Q: What chemical problem does this site pose for a binder?

A: The target, a Crinkler effector protein N-terminal domain-containing protein from Glomeromycetes, offers acidic loops, exposed backbone and a few hydrophobic side chains. Polar groups that give up water on binding need new partners, and our helical, 92-residue minibinder must supply them while covering the greasy spots. Every structure and binding effect here is computed, not measured.

Q: These are the starting sequences.

Target: MSVVISGTPIALFCLVRESKAPFKITLGRDNDVSDFKKIIKNEKPNDFAKIDIDNIKLWKLNEPVSSENIEELREITLQDNENVTLLIETNDIVDYWTEDQTPLKKSIHVIVELPGK

Binder: SPLLAADAAEEQLTERKIRQAFVMLGEFQAELRAVQAALAGGQGDPEALRRRIRVIRQNIAIKQRRIRYLQAKLPMIRMRMRMRMAHGDHNQ

Predicted complex (target, then binder):
Amino acid sequence: MSVVISGTPIALFCLVRESKAPFKITLGRDNDVSDFKKIIKNEKPNDFAKIDIDNIKLWKLNEPVSSENIEELREITLQDNENVTLLIETNDIVDYWTEDQTPLKKSIHVIVELPGK
Amino acid sequence: SPLLAADAAEEQLTERKIRQAFVMLGEFQAELRAVQAALAGGQGDPEALRRRIRVIRQNIAIKQRRIRYLQAKLPMIRMRMRMRMAHGDHNQ
């Protein structure tokens, strides 16, 4: 079933950890993180065809990284790093980006971590 | 009524989310106490433990904000249900 967009729209640029090509996801602030994962798989079906979306992790970059500096993200440690926040599946998008926050343009906002990484 | 059933499902889902958020908050608070005890006891790398403490505190703040947000939603849902029942709003 397709995901219904709910709440104030937000656009977020995502980067799969090993990828160099970010992609944009648009969803609503009342959508939850489970919806976010489903939308990601729907947007990139070939990249995630053999991956159970319940097993991917999404990390908010607390300080977004310019799209010109994507290589900095290859070295980032996700565990116990105060500069990233794990998106918990049952939380809503608004828990991480409030209604009056506009994500910084031309920046990476979310790291997608594949299972076994 | 399908509209009332949808509102009741939303109310129940919101209540479950609040309970889950309180459980997760308690788990983060317990983890914070354990990591603080490890730091005080000289276990492991103290700078790594201090970073972990800062991350746990961020998660606690997120859960506290989520609980306030969800608790504010419940009266809105309940008011909508009350309005539907008062007007005899049945999906035809």

Replacements are always in the binder. Take p.Asn59Gln/p.Asp89His, both in helix 2. Asn59 grazes target Thr85, and Asp89 has no steady contact. Which way would binding move?

A: Upward, the prediction says, and this becomes the working design. Gln59 brushes target Thr85, Leu86 and Ile88, while His89 makes no lasting contact. Glutamine's longer reach may help, as may losing a negative charge near an acidic target, but neither replacement is tested alone.

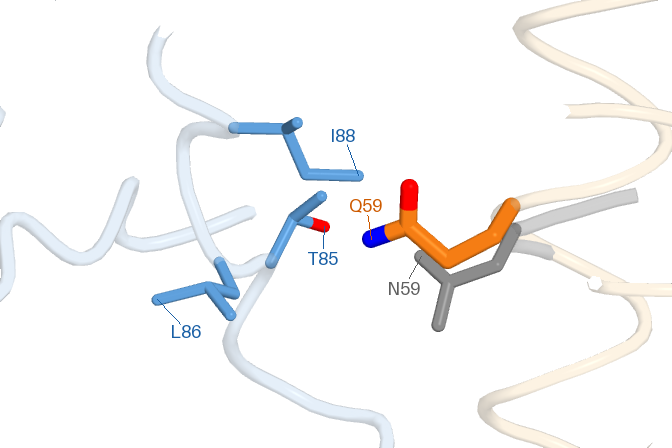
p.Asn59Gln near target Thr85, Leu86 and Ile88, with the old side chain gray, the new one orange and target residues blue. Only one of the repeated predictions is pictured each time, with dashes for its possible hydrogen bonds; only those that persist from model to model count as bonds in the text.

Q: Binder Arg51 skims target Asp80, and Ile62 rests against target Tyr96. Does p.Arg51Tyr/p.Ile62Phe hold on as well?

A: No, its predicted hold is far weaker, and it is dropped. It has no reliable placement from which to read contacts. A rigid ring might crowd position 62, or the charge at 51 might be missed.

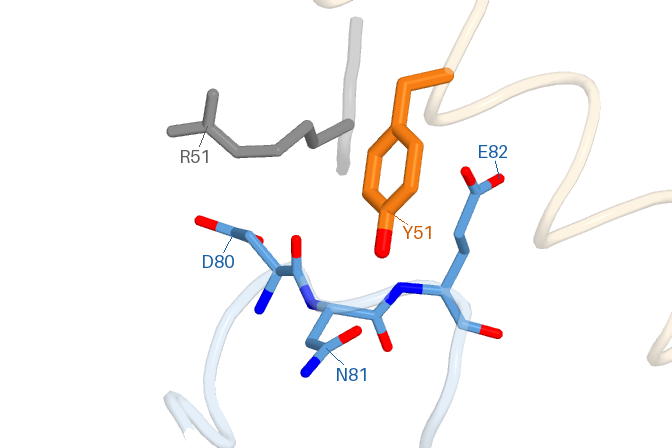
p.Arg51Tyr beside target Asp80, Asn81 and Glu82.

Q: Pro75, in binder helix 2, has no steady target contact. How does p.Pro75Ala look?

A: Unremarkable, with predicted binding about unchanged, so proline stays. Alanine generally suits a helix better, but it makes no contact here either.

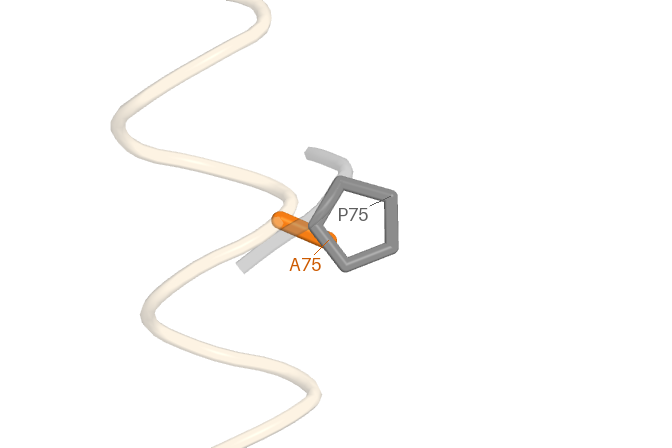
p.Pro75Ala, with no target residue close enough to draw.

Q: Binder Val55 nestles against target Asp80, Asn81 and Glu82. Would p.Val55Asp make a stronger or weaker binder?

A: Weaker, by prediction, so valine is kept. The variant's position on the target is uncertain. A carboxylate between two acidic residues probably suffers repulsion and is costly to strip of water.

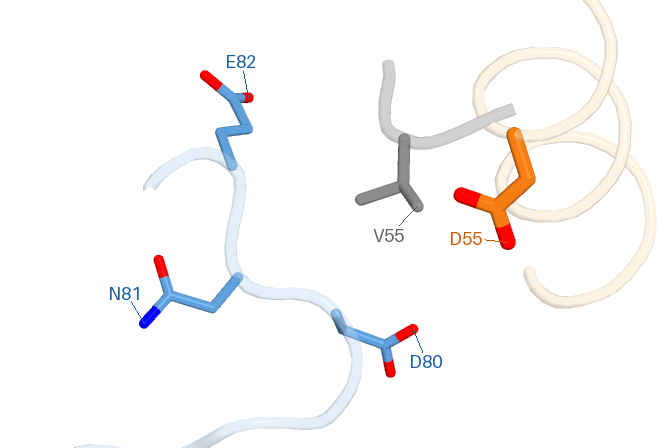
p.Val55Asp beside target Asp80, Asn81 and Glu82.

Q: Binder Arg54 lies against target Glu82 in a salt bridge, and Gln59 brushes target Thr85, Leu86 and Ile88. Is binding lost with p.Arg54Gln/p.Gln59Met?

A: Yes, predicted binding declines, and the pair is set aside. No dependable arrangement emerges. Position 54 loses its charge and 59 its hydrogen-bonding amide, and either or both could matter.

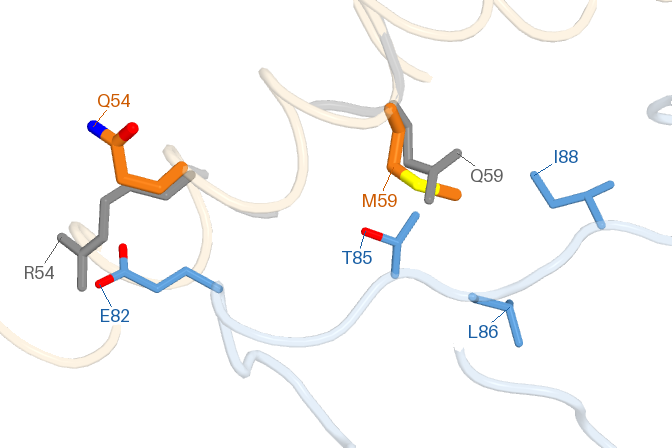
p.Arg54Gln/p.Gln59Met near target Glu82, Thr85, Leu86 and Ile88.

Q: Binder Tyr69, in helix 2, hydrogen-bonds to target Asp30 at the start but has no steady partner in the working design. Would p.Tyr69Arg leave binding unaffected?

A: No, predicted binding rises sharply, making this the working design. Arg69 forms salt bridges with target Asp92 and Asp95 and leans on Val94. Arginine plausibly suits the spot because its charged tip can serve both acids while its stem covers the valine. Binder Arg66 also gains a hydrogen bond to the target's Thr90 backbone, although binder Lys17 loses its bridge to Asp92.

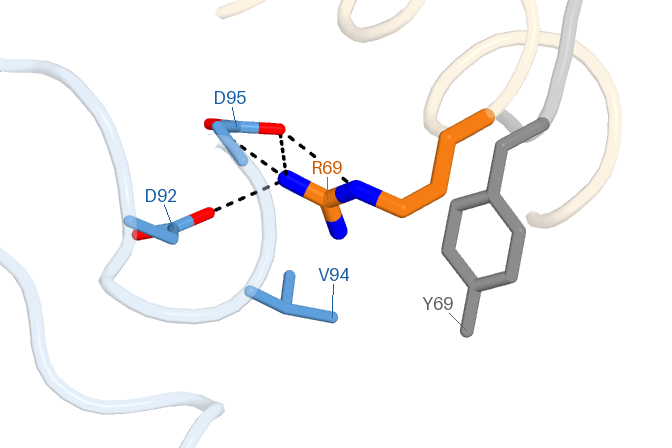
p.Tyr69Arg with target Asp92, Val94 and Asp95.

Q: Binder Lys63 hydrogen-bonds to target Asn91. Arg66 bonds to that asparagine and the Thr90 backbone, and bridges target Asp92 and Asp95. Where would p.Lys63Tyr/p.Arg66Asn send binding?

A: Steeply downward in the prediction, so both are discarded. Tyr63 lies against target Ile88 and Asn91, bonding to the latter, and Asn66 bonds to Asn91 and Asp95. Binder Lys17 regains Asp92 and Arg65 bonds to the Asp95 backbone, while Met24 leaves Ile88. Short, neutral asparagine cannot reproduce Arg66's salt bridges, a likely cause, though tyrosine may share the blame.

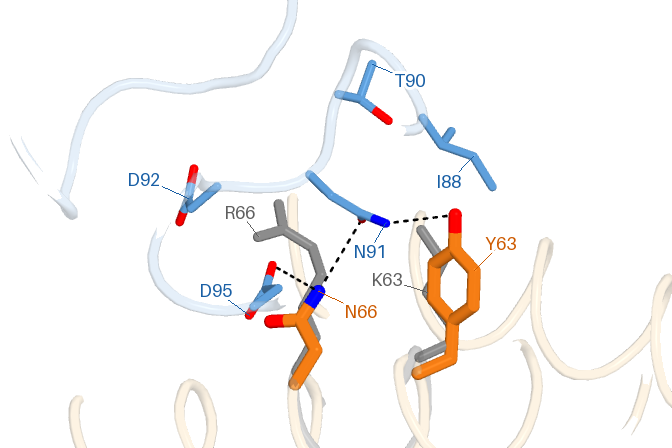
p.Lys63Tyr/p.Arg66Asn among target Ile88, Thr90, Asn91, Asp92 and Asp95.

Q: With binder Ile62 against target Tyr96 and Lys63 bonded to target Asn91, does p.Ile62Leu/p.Lys63Leu hold on as well as the working design?

A: Yes, about as well in the model, and it is not adopted. Leu62 still meets Tyr96, Leu63 only grazes Asn91, and binder Lys17 recovers its bridge to Asp92. A similarly sized aliphatic residue seems to serve at 62, and the bond from 63 looks dispensable.

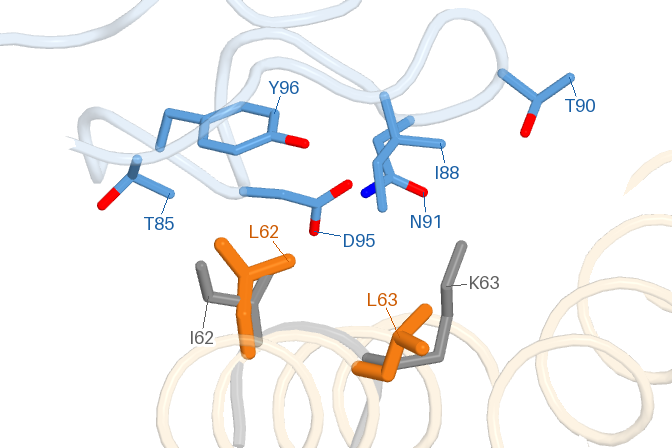
p.Ile62Leu/p.Lys63Leu near target Ile88, Asn91, Asp95 and Tyr96.

Q: Neither Gln43, in a binder loop, nor Arg50, in helix 2, steadily touches the target. How does p.Gln43Lys/p.Arg50Lys look?

A: Much the same for predicted binding, so the working design stands. Neither lysine finds a partner, which probably leaves the added charge with little to do.

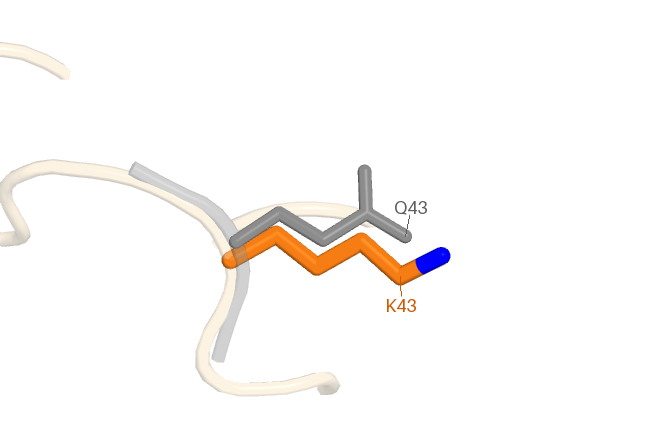
p.Gln43Lys, with no target residue within drawing range.

Q: Lys17, in binder helix 1, only brushes target Asp92. Gln58, in helix 2, lies along target Glu82 and bonds to its backbone. Is p.Lys17Tyr/p.Gln58Glu stronger or weaker?

A: Weaker, as modelled, and it is not kept. Tyr17 has no steady contact, and Glu58 merely skims target Thr85. Glutamate cannot donate the amide's hydrogen bond and may be repelled by Glu82, but losing lysine's charge could also contribute.

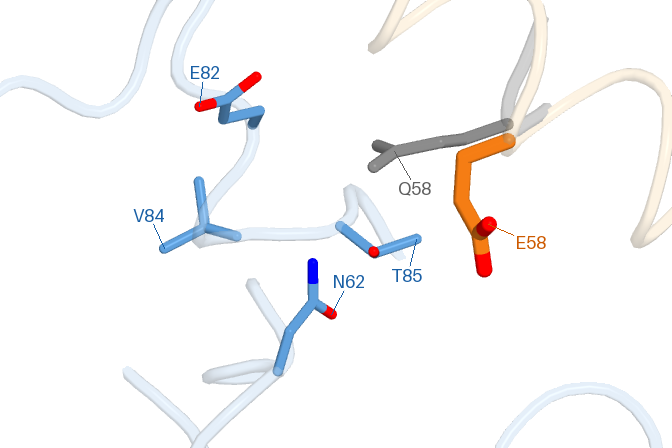
p.Gln58Glu near target Asn62, Glu82, Val84 and Thr85.

Q: Is binding lost when p.Gln58His alone replaces that glutamine and its contacts with target Glu82?

A: No, it is predicted to be preserved, and Gln58 stays. His58 settles against target Thr85 and hydrogen-bonds to it, apparently trading one polar partner for another.

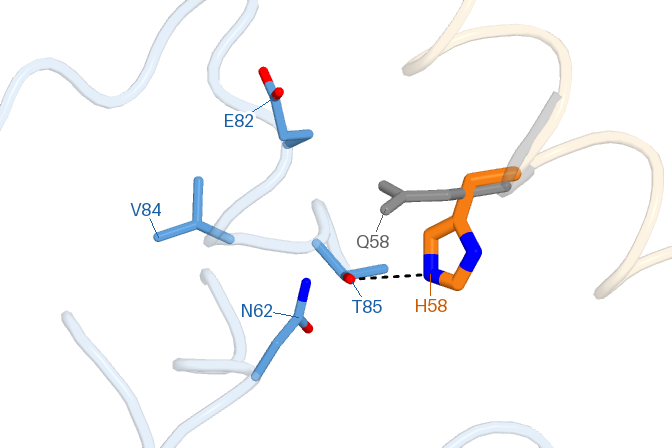
p.Gln58His near target Asn62, Glu82, Val84 and Thr85.

Q: Pro2, at the start of binder helix 1, makes no lasting contact. Would p.Pro2Asn leave binding unaffected?

A: Yes, essentially, according to the prediction, and it is not carried forward. Asn2 also stays clear of the target.

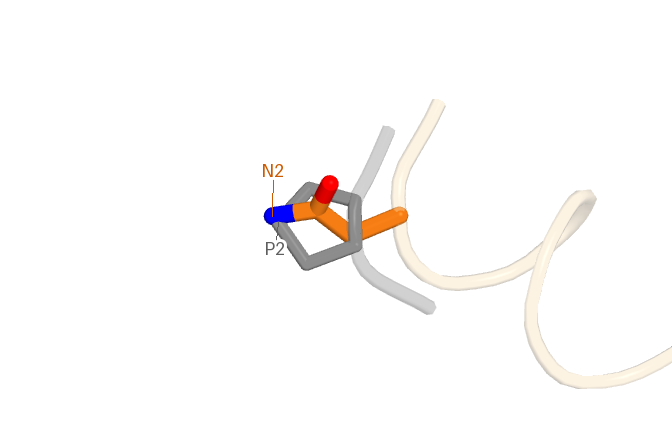
p.Pro2Asn, with no target residue near enough to show.

Q: Glu15, in the same helix, has no steady partner on the target. Which way would p.Glu15Lys move binding?

A: Probably nowhere. The prediction is flat, and glutamate remains. Lys15 finds no partner either, suggesting that positive charge needs the right placement to help.

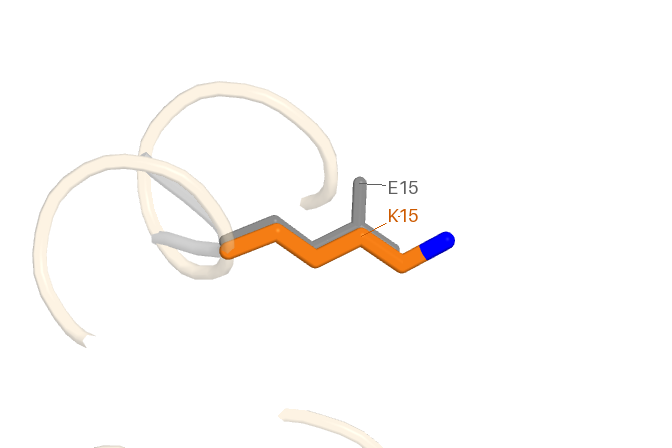
p.Glu15Lys, with no target residue close enough to draw.

Q: Binder Arg51 grazes target Asp80 and Glu82, while Arg54 presses on Glu82 and forms a salt bridge. Does p.Arg51Lys/p.Arg54Met still hold on as well?

A: Yes, computed binding is comparable, and the arginines stay. Lys51 keeps the light contacts and Met54 lies against Glu82, though binder Val55 loses touch with that residue. The bridge thus seems nonessential, so its loss alone may not explain the earlier decline with p.Arg54Gln/p.Gln59Met.

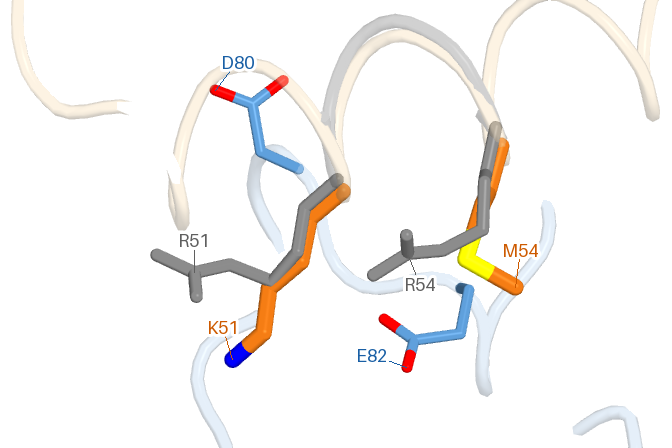
p.Arg51Lys/p.Arg54Met beside target Asp80 and Glu82.

Q: Binder Ile62 sits against target Tyr96, and Arg69 bridges target Asp92 and Asp95 while covering Val94. How does p.Ile62Ser/p.Arg69Met look?

A: Very poor. Predicted binding deteriorates greatly, and the variant is rejected. It has no trustworthy placement, but serine offers little hydrophobic surface and methionine cannot form salt bridges. Two footholds probably go at once, in unknown proportions.

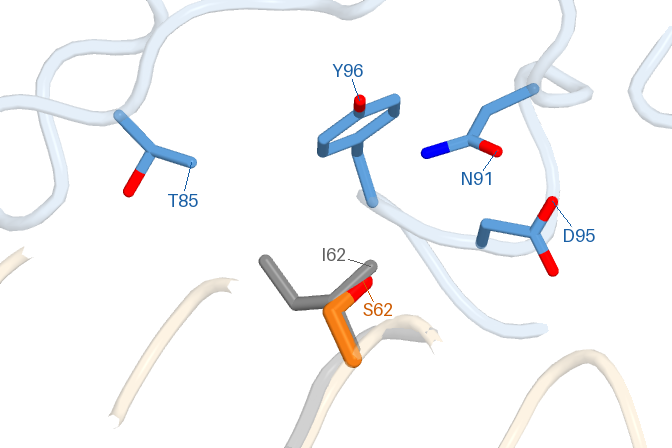
p.Ile62Ser, laid onto the working design's pose, near target Thr85, Asn91, Asp95 and Tyr96.

Q: Gln64, in binder helix 2, lacks a steady target contact. Would p.Gln64Lys be stronger or weaker?

A: Neither, in the model, so glutamine is retained. Lys64 makes no lasting contact despite having interface residues close by in sequence, presumably because it points elsewhere around the helix.

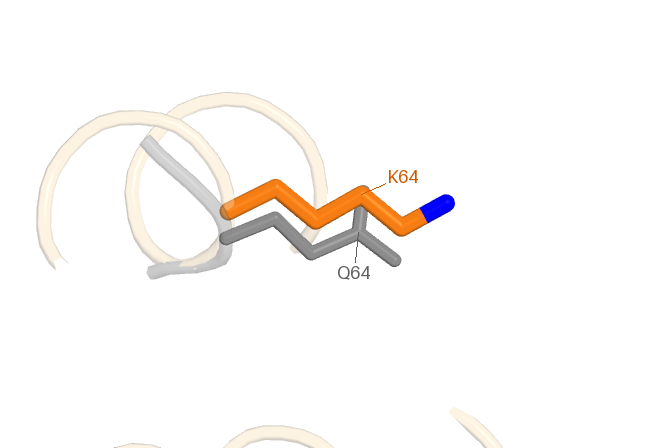
p.Gln64Lys, with no target residue within drawing range.

Q: Met24, in binder helix 1, rests on target Ile88. Is binding lost with p.Met24Phe?

A: No, predicted binding holds about level, and Met24 stays. Phe24 leaves Ile88 and just brushes target Thr90, so this hydrophobic contact seems a modest contributor.

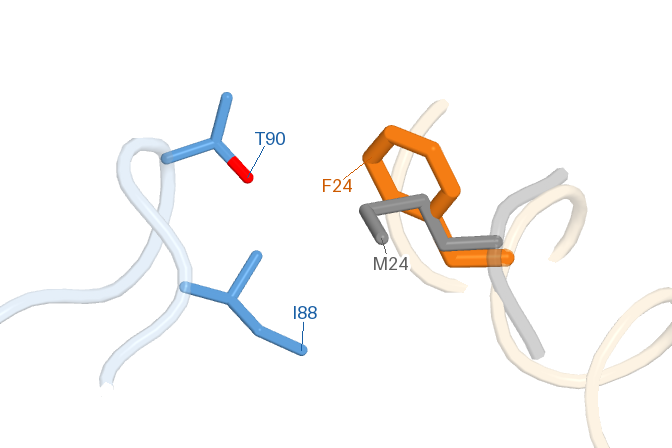
p.Met24Phe near target Ile88 and Thr90.

Q: Binder Lys63 hydrogen-bonds to target Asn91, while the binder's own Asn91 has no steady contact. Would p.Lys63Thr/p.Asn91His leave binding unaffected?

A: No, binding is predicted to rise, and this becomes the working design. Neither new residue steadily touches the target. Binder Lys17 regains its bridge to Asp92, but that also happens in variants that do not improve, so the contacts leave the gain unexplained.

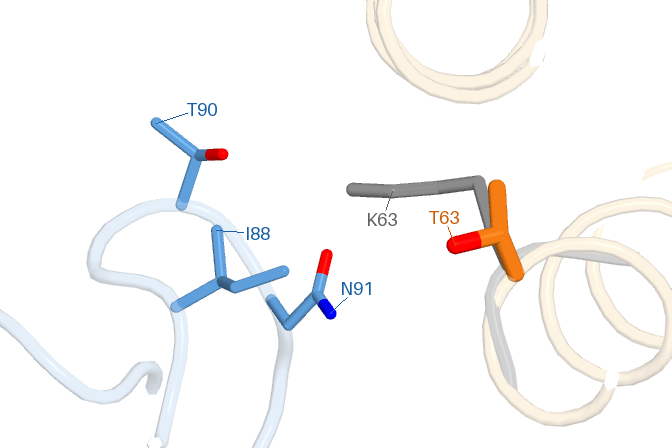
p.Lys63Thr near target Ile88, Thr90 and Asn91.

Q: Binder Met24 meets target Ile88, and Gln58 bonds to the target's Glu82 backbone. Which direction would p.Met24Lys/p.Gln58Lys take binding?

A: Neither, as predicted binding stays about flat, and the pair is not adopted. Lys24 still rests on Ile88, presumably through its hydrocarbon stem, and Lys58 hydrogen-bonds to target Asn62. Each seems to offer a workable substitute contact.

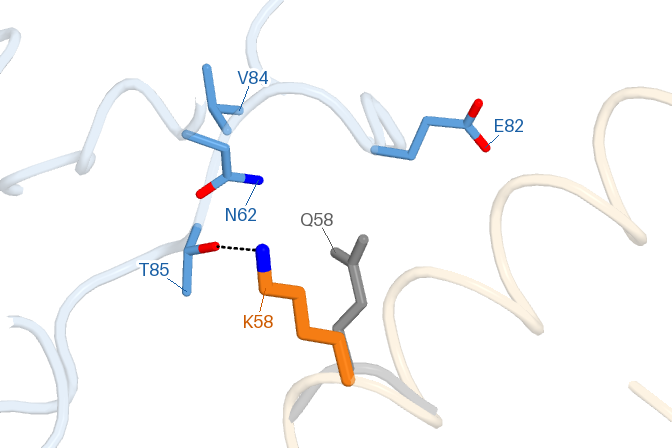
p.Gln58Lys near target Asn62, Glu82, Val84 and Thr85.

Q: Which design is best overall?

A: The one carrying p.Asn59Gln/p.Lys63Thr/p.Tyr69Arg/p.Asp89His/p.Asn91His. Its predicted binding is far better than the starting design's, and its interface is modelled with confidence.

Final binder: SPLLAADAAEEQLTERKIRQAFVMLGEFQAELRAVQAALAGGQGDPEALRRRIRVIRQQIAITQRRIRRLQAKLPMIRMRMRMRMAHGHHHQ

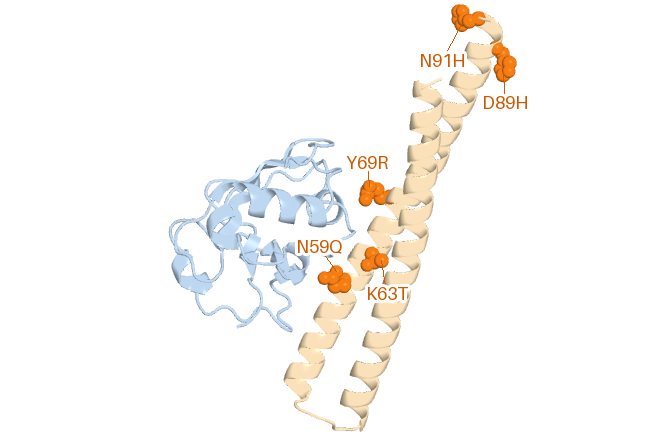
The final complex, with the target pale blue, the binder pale orange and side chains that differ from the start as orange spheres.

Q: What does this target want from a binder?

A: The predictions favor arginines at binder positions 66 and 69, both reaching target Asp92 and Asp95, with Lys17 also bridging Asp92. Arg69 has the clearest evidence, since it improves predicted binding greatly on its own. They also favor a medium aliphatic residue, isoleucine or leucine, at 62 against target Tyr96, and valine over aspartate at 55 against the target's Asp80 to Glu82 loop.

Around these, binder Arg52 and Arg54 pair with target Asp80 and Glu82, though methionine is tolerated at 54. Gln59 bonds to the target's Leu86 backbone, and 58 accepts hydrogen-bond donors such as glutamine, histidine or lysine. Binder Met24 and Phe28 cover target Ile88, with latitude at 24, while 63 needs no direct bond.

The predictions argue against an acid at 55. From paired replacements, and so less firmly, they also discourage an acid at 58, serine or phenylalanine at 62, and removing the charge at 66 or 69. Positive charge added away from the interface brings no predicted benefit, so it is best placed where it can reach the target's carboxylates.